# Minibinder variants against the methyltransferase RsmD

The target is 16S rRNA (guanine(966)-N(2))-methyltransferase RsmD from Chloroflexota.

Target sequence: MRVVAGEAKGRKLKSPKTPGTRPIIDRVKTALFDILATRIRGTRFLDLFAGTGSVGIEALSRGATFATFIEMNGSVLKLVRENLAITGLLARAETIRADAFKFLQTHAVPNHTGMPLTRAPYDIIYVAPPQYQKLAAHALEMLDSSPLVSDTSLVIVQVHPKEREDVLAVALARLLLRDERRYGSTLLMFYEVKREKSIDVDTTTTS

Starting binder sequence: DRGMTPREVVESFAEVMRAIYERYLERRRRIRRNYGGGLARAYLAELDDFYLERAREIAELFARLLRRALERERRQ

Here is the predicted structure of the unmutated complex.
């Protein structure tokens, strides 16, 4: 697995012992960052289910100012940290060994002061949990009321297409599905905060 | 695999540690601004423990990276 573009382009990332690669993951990463284009620049990025950190590292390489990596498995997190160091990106990263849901509840194990009031919101939040068990739907529900989500945040959910209906069933007060893209066995769903712009026009608008 | 030179490892370590300090100080300020009394004191203690543990982990990582870089240089 390697960084596709940006300041760390071409750097090979260490990964756990993985049988022959599944090109779908690399293709999905490329497609995601093509869609994000220049929107990634200058952003705070949250990789909520980091795994090996491939997506969050790509975000940093392409110009994200800062990225937080949440990973529950200690040996996987050490690998993320090493990949960040060897790509020269660790100074712009925070790696947290935590359950993603506890992190969202501000009960993250590595930092109890990770409560939302002590942490700025993220511009882009990437949600790619393990398949099944409605984890993506649960994360989305928690993000809907989270102070980590600002009015300009983009929440990106990656699921198998078979899970689409479980995600859509979540009742959301703030987040609104704006787009979805399917790449074989992977579905990307893009949520933004609902905004009330059309009514709040210039005060010179006379009725 | 070209790897980092010993100088690059040391420079990276200094940069990473400065970034950690800056984030620590910012979070300390946020706690003091948003909480008071015993709750603030408890949160500050937890913040200190977190960043101390993090500093140890980062130092261990960079010690390994430096050892590898020196071994590569010696083989030249």
């Amino acid at each position: 697995m390697r960084v596709v573009a940006g300041e760390a382009k071409g750097r090979k990332l260490k990964s756990p012992k993985t049988p022959g690669t599944r090109p779908i993951i690399d293709r999905v990463k490329t497609a995601l960052f093509d869609i994000l284009a220049t929107r990634i620049r200058g952003t705070r990025f949250l990789d909520l289910f980091a795994g090996t950190g491939s997506v969050g590292i790509e975000a940093l390489s392409r110009g994200a100012t800062f990225a937080t990596f949440i990973e529950m498995n200690g040996s996987v997190l050490k690998l993320v940290r090493e990949n960040l160091a060897i790509t020269g990106l660790l100074a712009r990263a925070e790696t947290i060994r935590a359950d993603a849901f506890k992190f969202l509840q501000t009960h993250a194990v590595p930092n109890h002061t990770g409560m939302p009031l002590t942490r700025a919101p993220y511009d882009i939040i990437y949600v790619a949990p393990p398949q099944y068990q409605k984890l993506a739907a649960h994360a989305l529900e928690m993000l809907d009321s989270s102070p980590l989500v600002s009015d300009t945040s983009l929440v990106i959910v990656q699921v198998h297409p078979k899970e689409r209906e479980d995600v859509l069933a979540v009742a959301l007060a703030r987040l609104l599905l704006r787009d979805e893209r399917r790449y074989g066995s992977t579905l990307l769903m893009f949520y933004e905060v609902k905004r009330e712009k059309s009514i709040d026009v210039d005060t010179t608008t006379t009725s | 695999d070209r790897g980092m030179t010993p100088r690059e490892v040391v420079e990276s370590f200094a940069e990473v540690m400065r970034a950690i300090y800056e984030r620590y100080l910012e979070r300390r300020r946020r706690i003091r601004r948003n909480y008071g009394g015993g709750l603030a004191r408890a949160y500050l203690a937890e913040l200190d423990d977190f960043y101390l543990e993090r500093a140890r982990e980062i130092a261990e990582l960079f010690a390994r990276l430096l050892r590898r870089a020196l071994e590569r240089e010696r083989r030249q």

All structures and outcomes here are computed, so each change in binding is a prediction rather than a measurement.

## The binder's second helix and its surroundings

The first design carries p.Glu46Ala, and the modelled interface improves over the starting sequence. Glu46, on the binder's second helix, only grazes target His112 and Thr113, and alanine makes no lasting contact. No new interaction explains the gain, though it may help to remove a charge that approaches the target without a partner. This design becomes the reference, the best so far and the one on which further mutations are made.

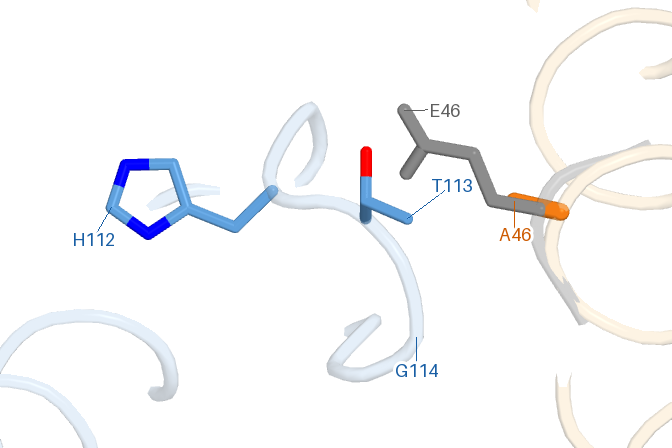
The p.Glu46Ala site, with the old side chain in gray, the new one in orange and target His112, Thr113 and Gly114 in blue. The close-ups each come from a single predicted structure, whose polar contacts are dashed; the text goes by what most predictions agree on, which may be fewer bonds.

With p.Phe62Tyr, the modelled interface deteriorates sharply. Phe62, further along the second helix, rests against target Ala85 and Leu90, whereas tyrosine keeps only the Ala85 contact. In this sequence background, the added hydroxyl may be hard to accommodate beside a nonpolar patch and may shift the ring. The reference keeps Phe62.

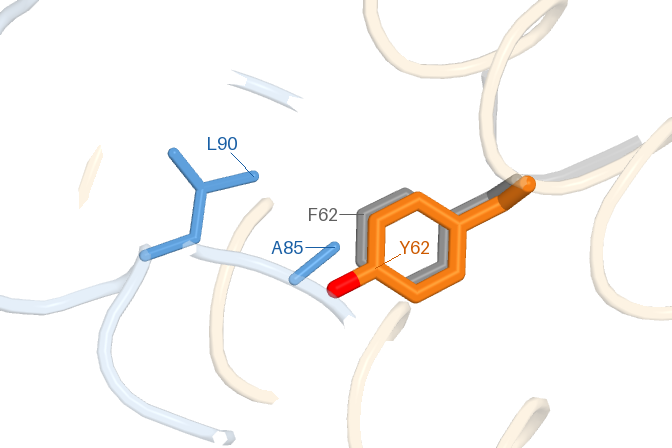
Binder mutation p.Phe62Tyr beside target Ala85 and Leu90.

The pair p.Arg27Thr/p.Tyr43Arg makes the modelled interface deteriorate. On the binder's first helix, Arg27 forms a salt bridge with target Glu94, despite lying near the positive target Arg119. Threonine loses the bridge and just brushes target Leu117. On the second helix, position 43 trades a faint contact with target Asn111 for equally faint ones with Met115, Pro116 and Leu117. The lost charge pair is a plausible cause, but the mutations are not tested separately. Neither is kept.

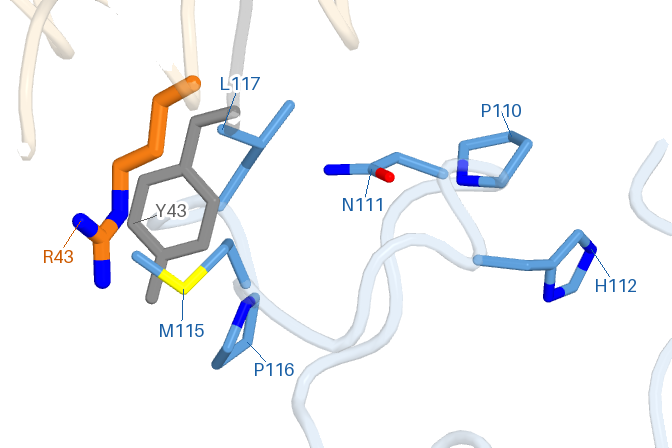
The p.Tyr43Arg site with target Asn111, Met115, Pro116, Leu117 and their neighbours.

Next comes p.Arg54Gln, with which the modelled interface improves. Arg54, on the second helix, hydrogen bonds to the backbone of target Thr95 but brings its positive charge close to target Arg81. The neutral amide of glutamine preserves that hydrogen bond, so relief of repulsion is the likely benefit. Binder Ile58 also gains contact with target Leu90. The reference now holds Ala46 and Gln54.

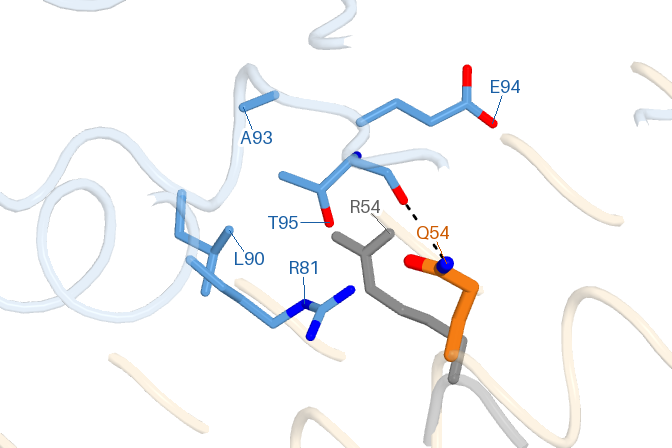
Binder mutation p.Arg54Gln among target Arg81, Leu90, Ala93, Glu94 and Thr95.

## Facing the target's loops

In the design p.Val16Leu/p.Leu47Val, the modelled interface deteriorates severely. Val16, on the binder's first helix, normally sits against target Leu90 and Ala91, while Leu47 on the second has no stable target contact. The variant cannot be placed reliably on the target, so its contacts are unknown. Leucine may be too long for the space that valine fills, although an effect of Val47 on the binder's fold is also possible. Both mutations are dropped.

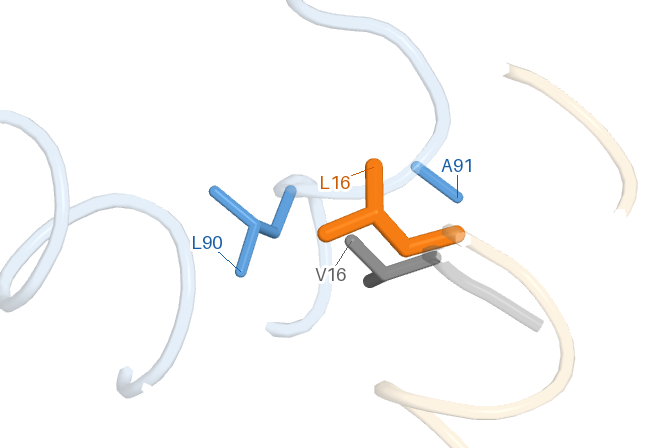
The p.Val16Leu site next to target Leu90 and Ala91.

The mutation p.Tyr43Val leaves the modelled interface essentially unchanged. In the current reference, binder Tyr43 lies against target His112, and the smaller valine merely skims target Thr118. The aromatic contact therefore seems to contribute little. Tyr43 stays.

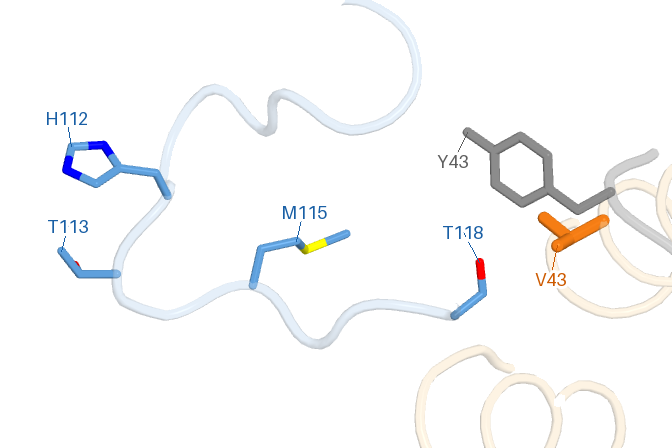
Binder mutation p.Tyr43Val with target His112, Thr113, Met115 and Thr118.

When p.Arg23Ser/p.Ala46Val is introduced, the modelled interface deteriorates. Arg23 reaches from the binder's first helix to lie against target Phe66 and hydrogen bond to the backbone of target Ala91 and Ala93. The much shorter serine keeps none of this, and binder Ile58 also loses contact with target Leu90. Position 46 has no persistent contact as either alanine or valine, which points to the loss of Arg23 as the likelier cause without proving it. The reference stands.

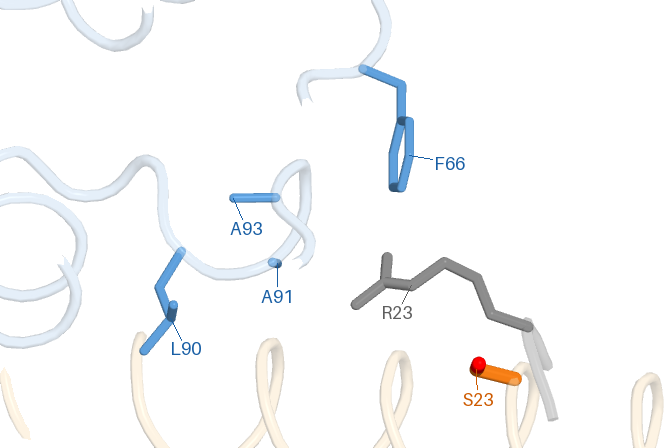
The p.Arg23Ser site with target Phe66, Leu90, Ala91 and Ala93.

## The target's Arg81 helix and the adjoining Leu90 patch

With p.Glu57Phe/p.Leu65Ser, both on the binder's second helix, the modelled interface deteriorates greatly. In the reference, Glu57 forms a salt bridge with target Arg81, and Leu65 lightly touches target Glu82, Ala85 and Ile86. The variant has no dependable binding arrangement to inspect. It swaps a charge partner for a bulky ring and a helix-favoring hydrophobic residue for a small polar one, and either change could contribute. Neither is carried forward.

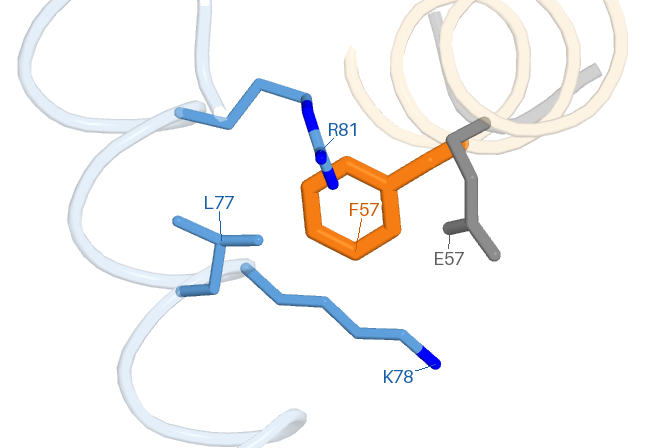
The p.Glu57Phe site, with the variant overlaid on the earlier design's pose, near target Leu77, Lys78 and Arg81.

After p.Arg64Asp, the modelled interface is about the same. Neither side chain at this second-helix position engages the target. Elsewhere, binder Arg27 gains packing with target Thr118 and binder Glu57 with target Arg81, while binder Ile58 loses its contacts with target Arg81 and Leu90. These shifts bring no net benefit, and Arg64 is retained.

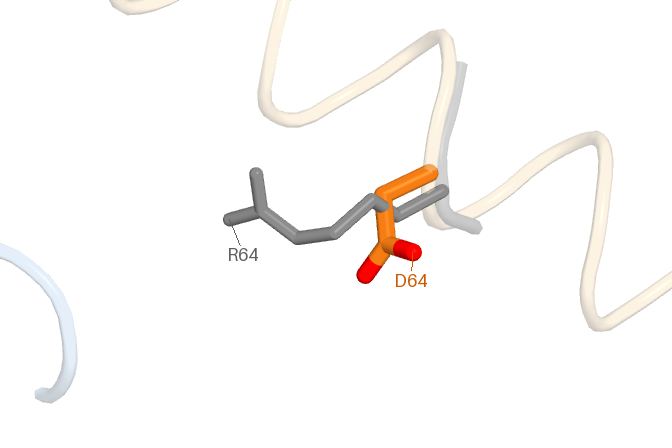
The p.Arg64Asp site, with no target residue near enough to be drawn.

The design p.Phe62Val shows a large deterioration of the modelled interface. Binder Phe62 contacts target Leu90 in this reference, but valine makes no sustained contact. Binder Ile58 also parts from target Arg81, and new packing of binder Phe50 against target Glu94 and binder Glu57 against target Arg81 does not compensate. A short, branched side chain probably cannot span the distance that the ring covers. The mutation is discarded.

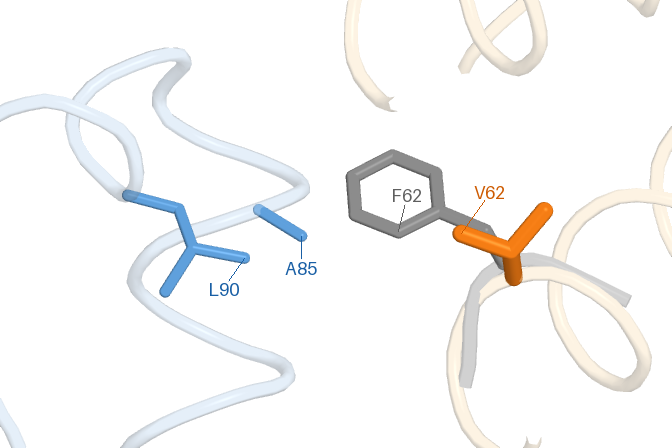
Binder mutation p.Phe62Val opposite target Ala85 and Leu90.

With p.Arg64Glu, the modelled interface holds level. Glutamate, like arginine, finds no regular partner on the target. Binder Arg27, Tyr35 and Phe50 pick up contacts with target Thr118, Leu117 and Glu94, respectively, to no overall effect. As both acidic replacements are tolerated, charge at position 64 appears to matter little. The reference is unchanged.

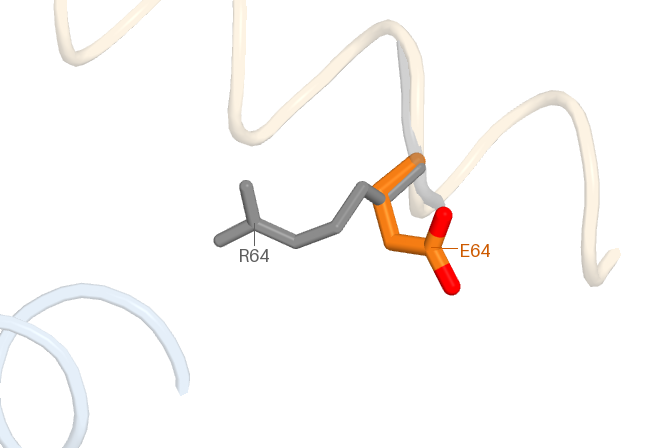
The p.Arg64Glu site, where no target residue lies within drawing range.

On introducing p.Val16Met, the modelled interface deteriorates drastically. The fit of binder Val16 against target Leu90 and Ala91 gives way to a complex that cannot be predicted with confidence. This time the change at position 16 stands alone. Methionine and leucine are both hydrophobic but longer than valine, suggesting that this site has room only for a compact side chain. Val16 stays.

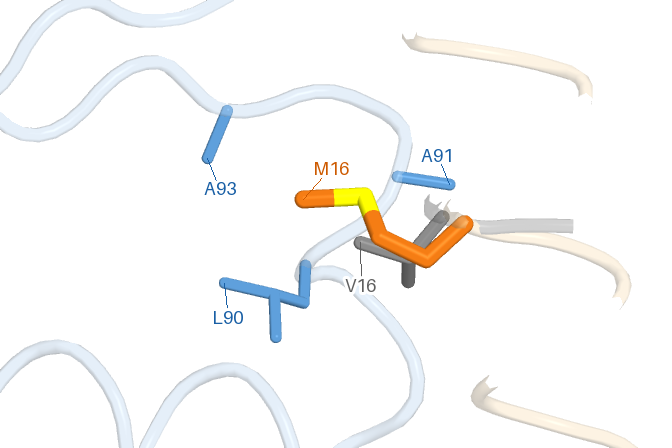
Binder mutation p.Val16Met beside target Leu90, Ala91 and Ala93.

The mutation p.Glu57Gln makes no appreciable difference to the modelled interface. The salt bridge to target Arg81 disappears, but the similarly sized glutamine lies against that same arginine, and binder Phe50 gains contact with target Glu94. The charge thus seems dispensable, and its loss alone is unlikely to explain the result for p.Glu57Phe/p.Leu65Ser. The reference keeps Glu57.

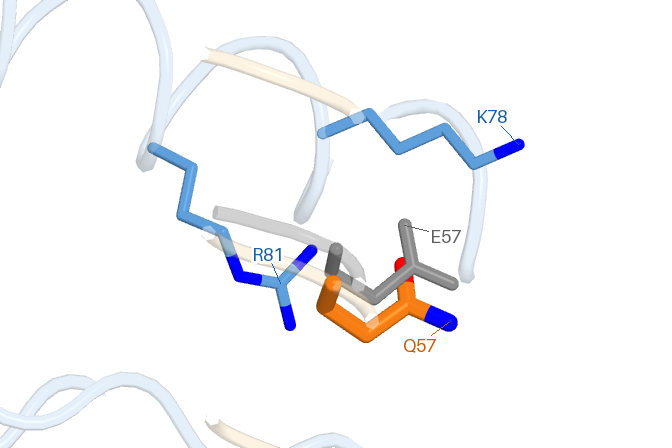
The p.Glu57Gln site with target Lys78 and Arg81.

For p.Phe62Leu, the modelled interface deteriorates. Leucine fails to maintain the contact that binder Phe62 makes with target Leu90. The setback is smaller than with valine, consistent with a larger aliphatic group replacing more of the ring's bulk, but hydrophobicity alone appears insufficient. Leucine is not adopted.

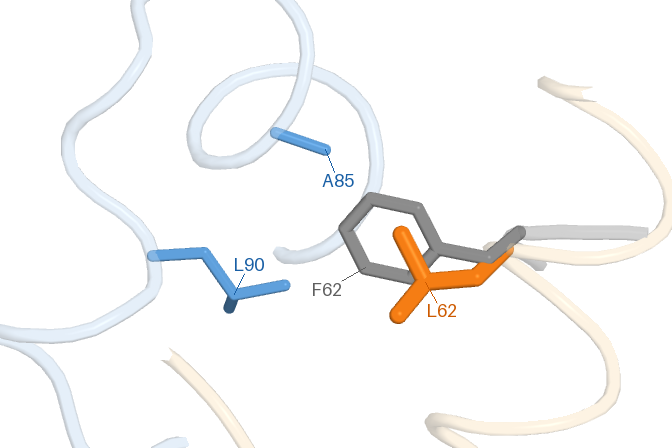
Binder mutation p.Phe62Leu facing target Ala85 and Leu90.

For p.Ile20Leu/p.Phe62Tyr, the modelled interface improves. Position 20, on the binder's first helix, has no lasting target contact before or after, while the ring at 62 moves its contact from target Leu90 to Ala85. Binder Phe50 gains packing with target Glu94 and binder Glu57 with target Arg81, and binder Ile58 loses its contacts with target Arg81 and Leu90.

Tyr62 also touches target Ala85 in the earlier, much poorer p.Phe62Tyr design, so that contact does not explain the reversal. Leu20 may adjust the packing between the binder's helices to suit tyrosine. However, Gln54 is also new since that comparison, and Leu20 is never tested alone. The pair enters the reference together.

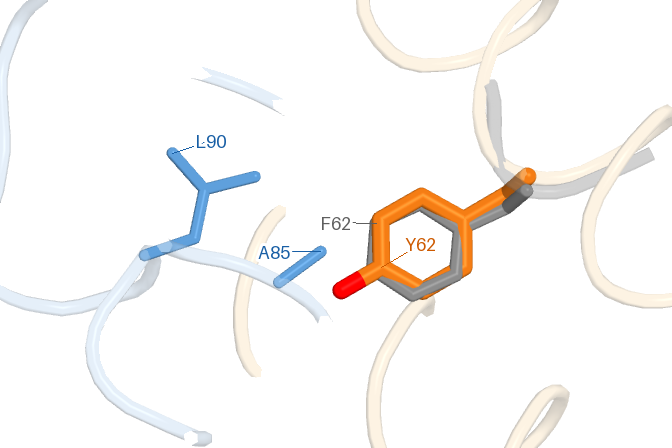
The p.Phe62Tyr site in the paired design, with target Ala85 and Leu90.

With p.Leu65Pro/p.Arg68Ala, the modelled interface deteriorates steeply. Binder position 65 loses its glancing contacts with target Glu82, Ala85 and Ile86. Alanine at 68 removes a salt bridge to target Glu82, along with a close approach to the like-charged target Lys14. Binder Tyr62 also leaves target Ala85, though binder Tyr43 gains contact with target Leu117. Proline lacks a backbone amide hydrogen and may distort the second helix, but its effect cannot be separated from that of the lost bridge. Neither mutation is kept.

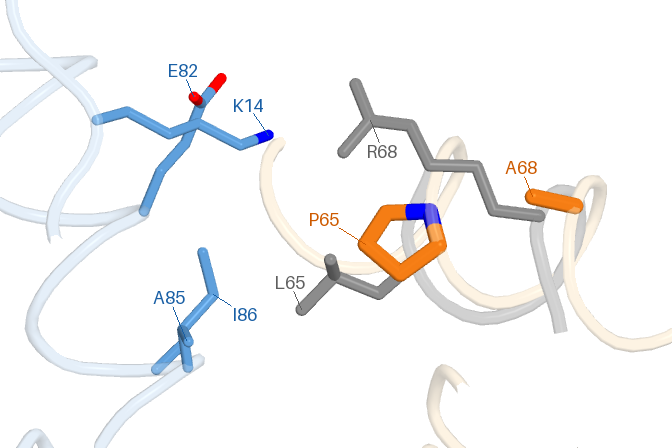
Binder mutations p.Leu65Pro/p.Arg68Ala with target Lys14, Glu82, Ala85 and Ile86.

## The whole interface

The best design of the series is p.Ile20Leu/p.Glu46Ala/p.Arg54Gln/p.Phe62Tyr. Its modelled interface improves greatly on that of the starting binder and is predicted with confidence.

Final binder sequence: DRGMTPREVVESFAEVMRALYERYLERRRRIRRNYGGGLARAYLAALDDFYLEQAREIAELYARLLRRALERERRQ

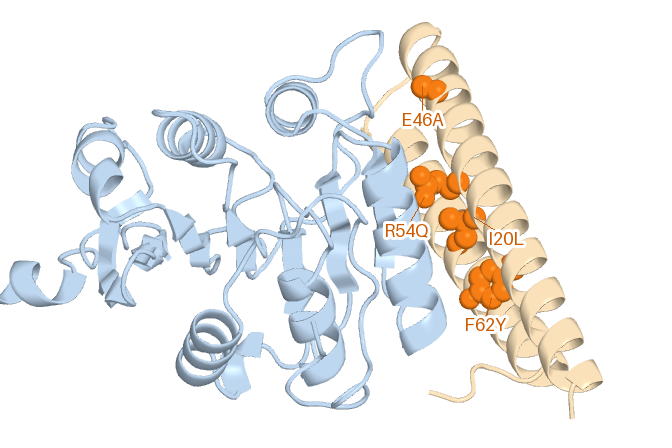
The final complex, with the target in pale blue, the binder in pale orange and side chains that differ from the start as orange spheres.

On the binder's first helix, the predictions favor a close fit around target Leu90 and Ala91. Compact Val16 touches both, and binder Glu15 and Ala19 also meet target Ala91. Long, positive side chains appear to suit positions 23 and 27, where Arg23 hydrogen bonds to the target backbone and Arg27 pairs with target Glu94, although the evidence for each comes from a double mutation.

On the second helix, they favor a small residue such as alanine at 46, a neutral hydrogen-bonding side chain at 54 for the backbone of target Thr95, and an aromatic ring at 62. That ring can be phenylalanine, while tyrosine is favored only in the design that also holds Leu20 and Gln54. Binder Phe50 covers target Glu94 and Ile96, and binder Glu57, Leu61 and Arg68 line the target helix bearing Arg81 and Glu82. The binder tolerates valine at 43, glutamine at 57 and either acidic residue at 64.

For predicted binding, the changes to avoid are longer side chains at 16, smaller aliphatic ones at 62 and a positive charge at 54 beside target Arg81. The paired mutations also argue, less directly, against shortening the arginines at 23, 27 and 68, putting a bulky ring at 57, or replacing Leu65 with serine or proline.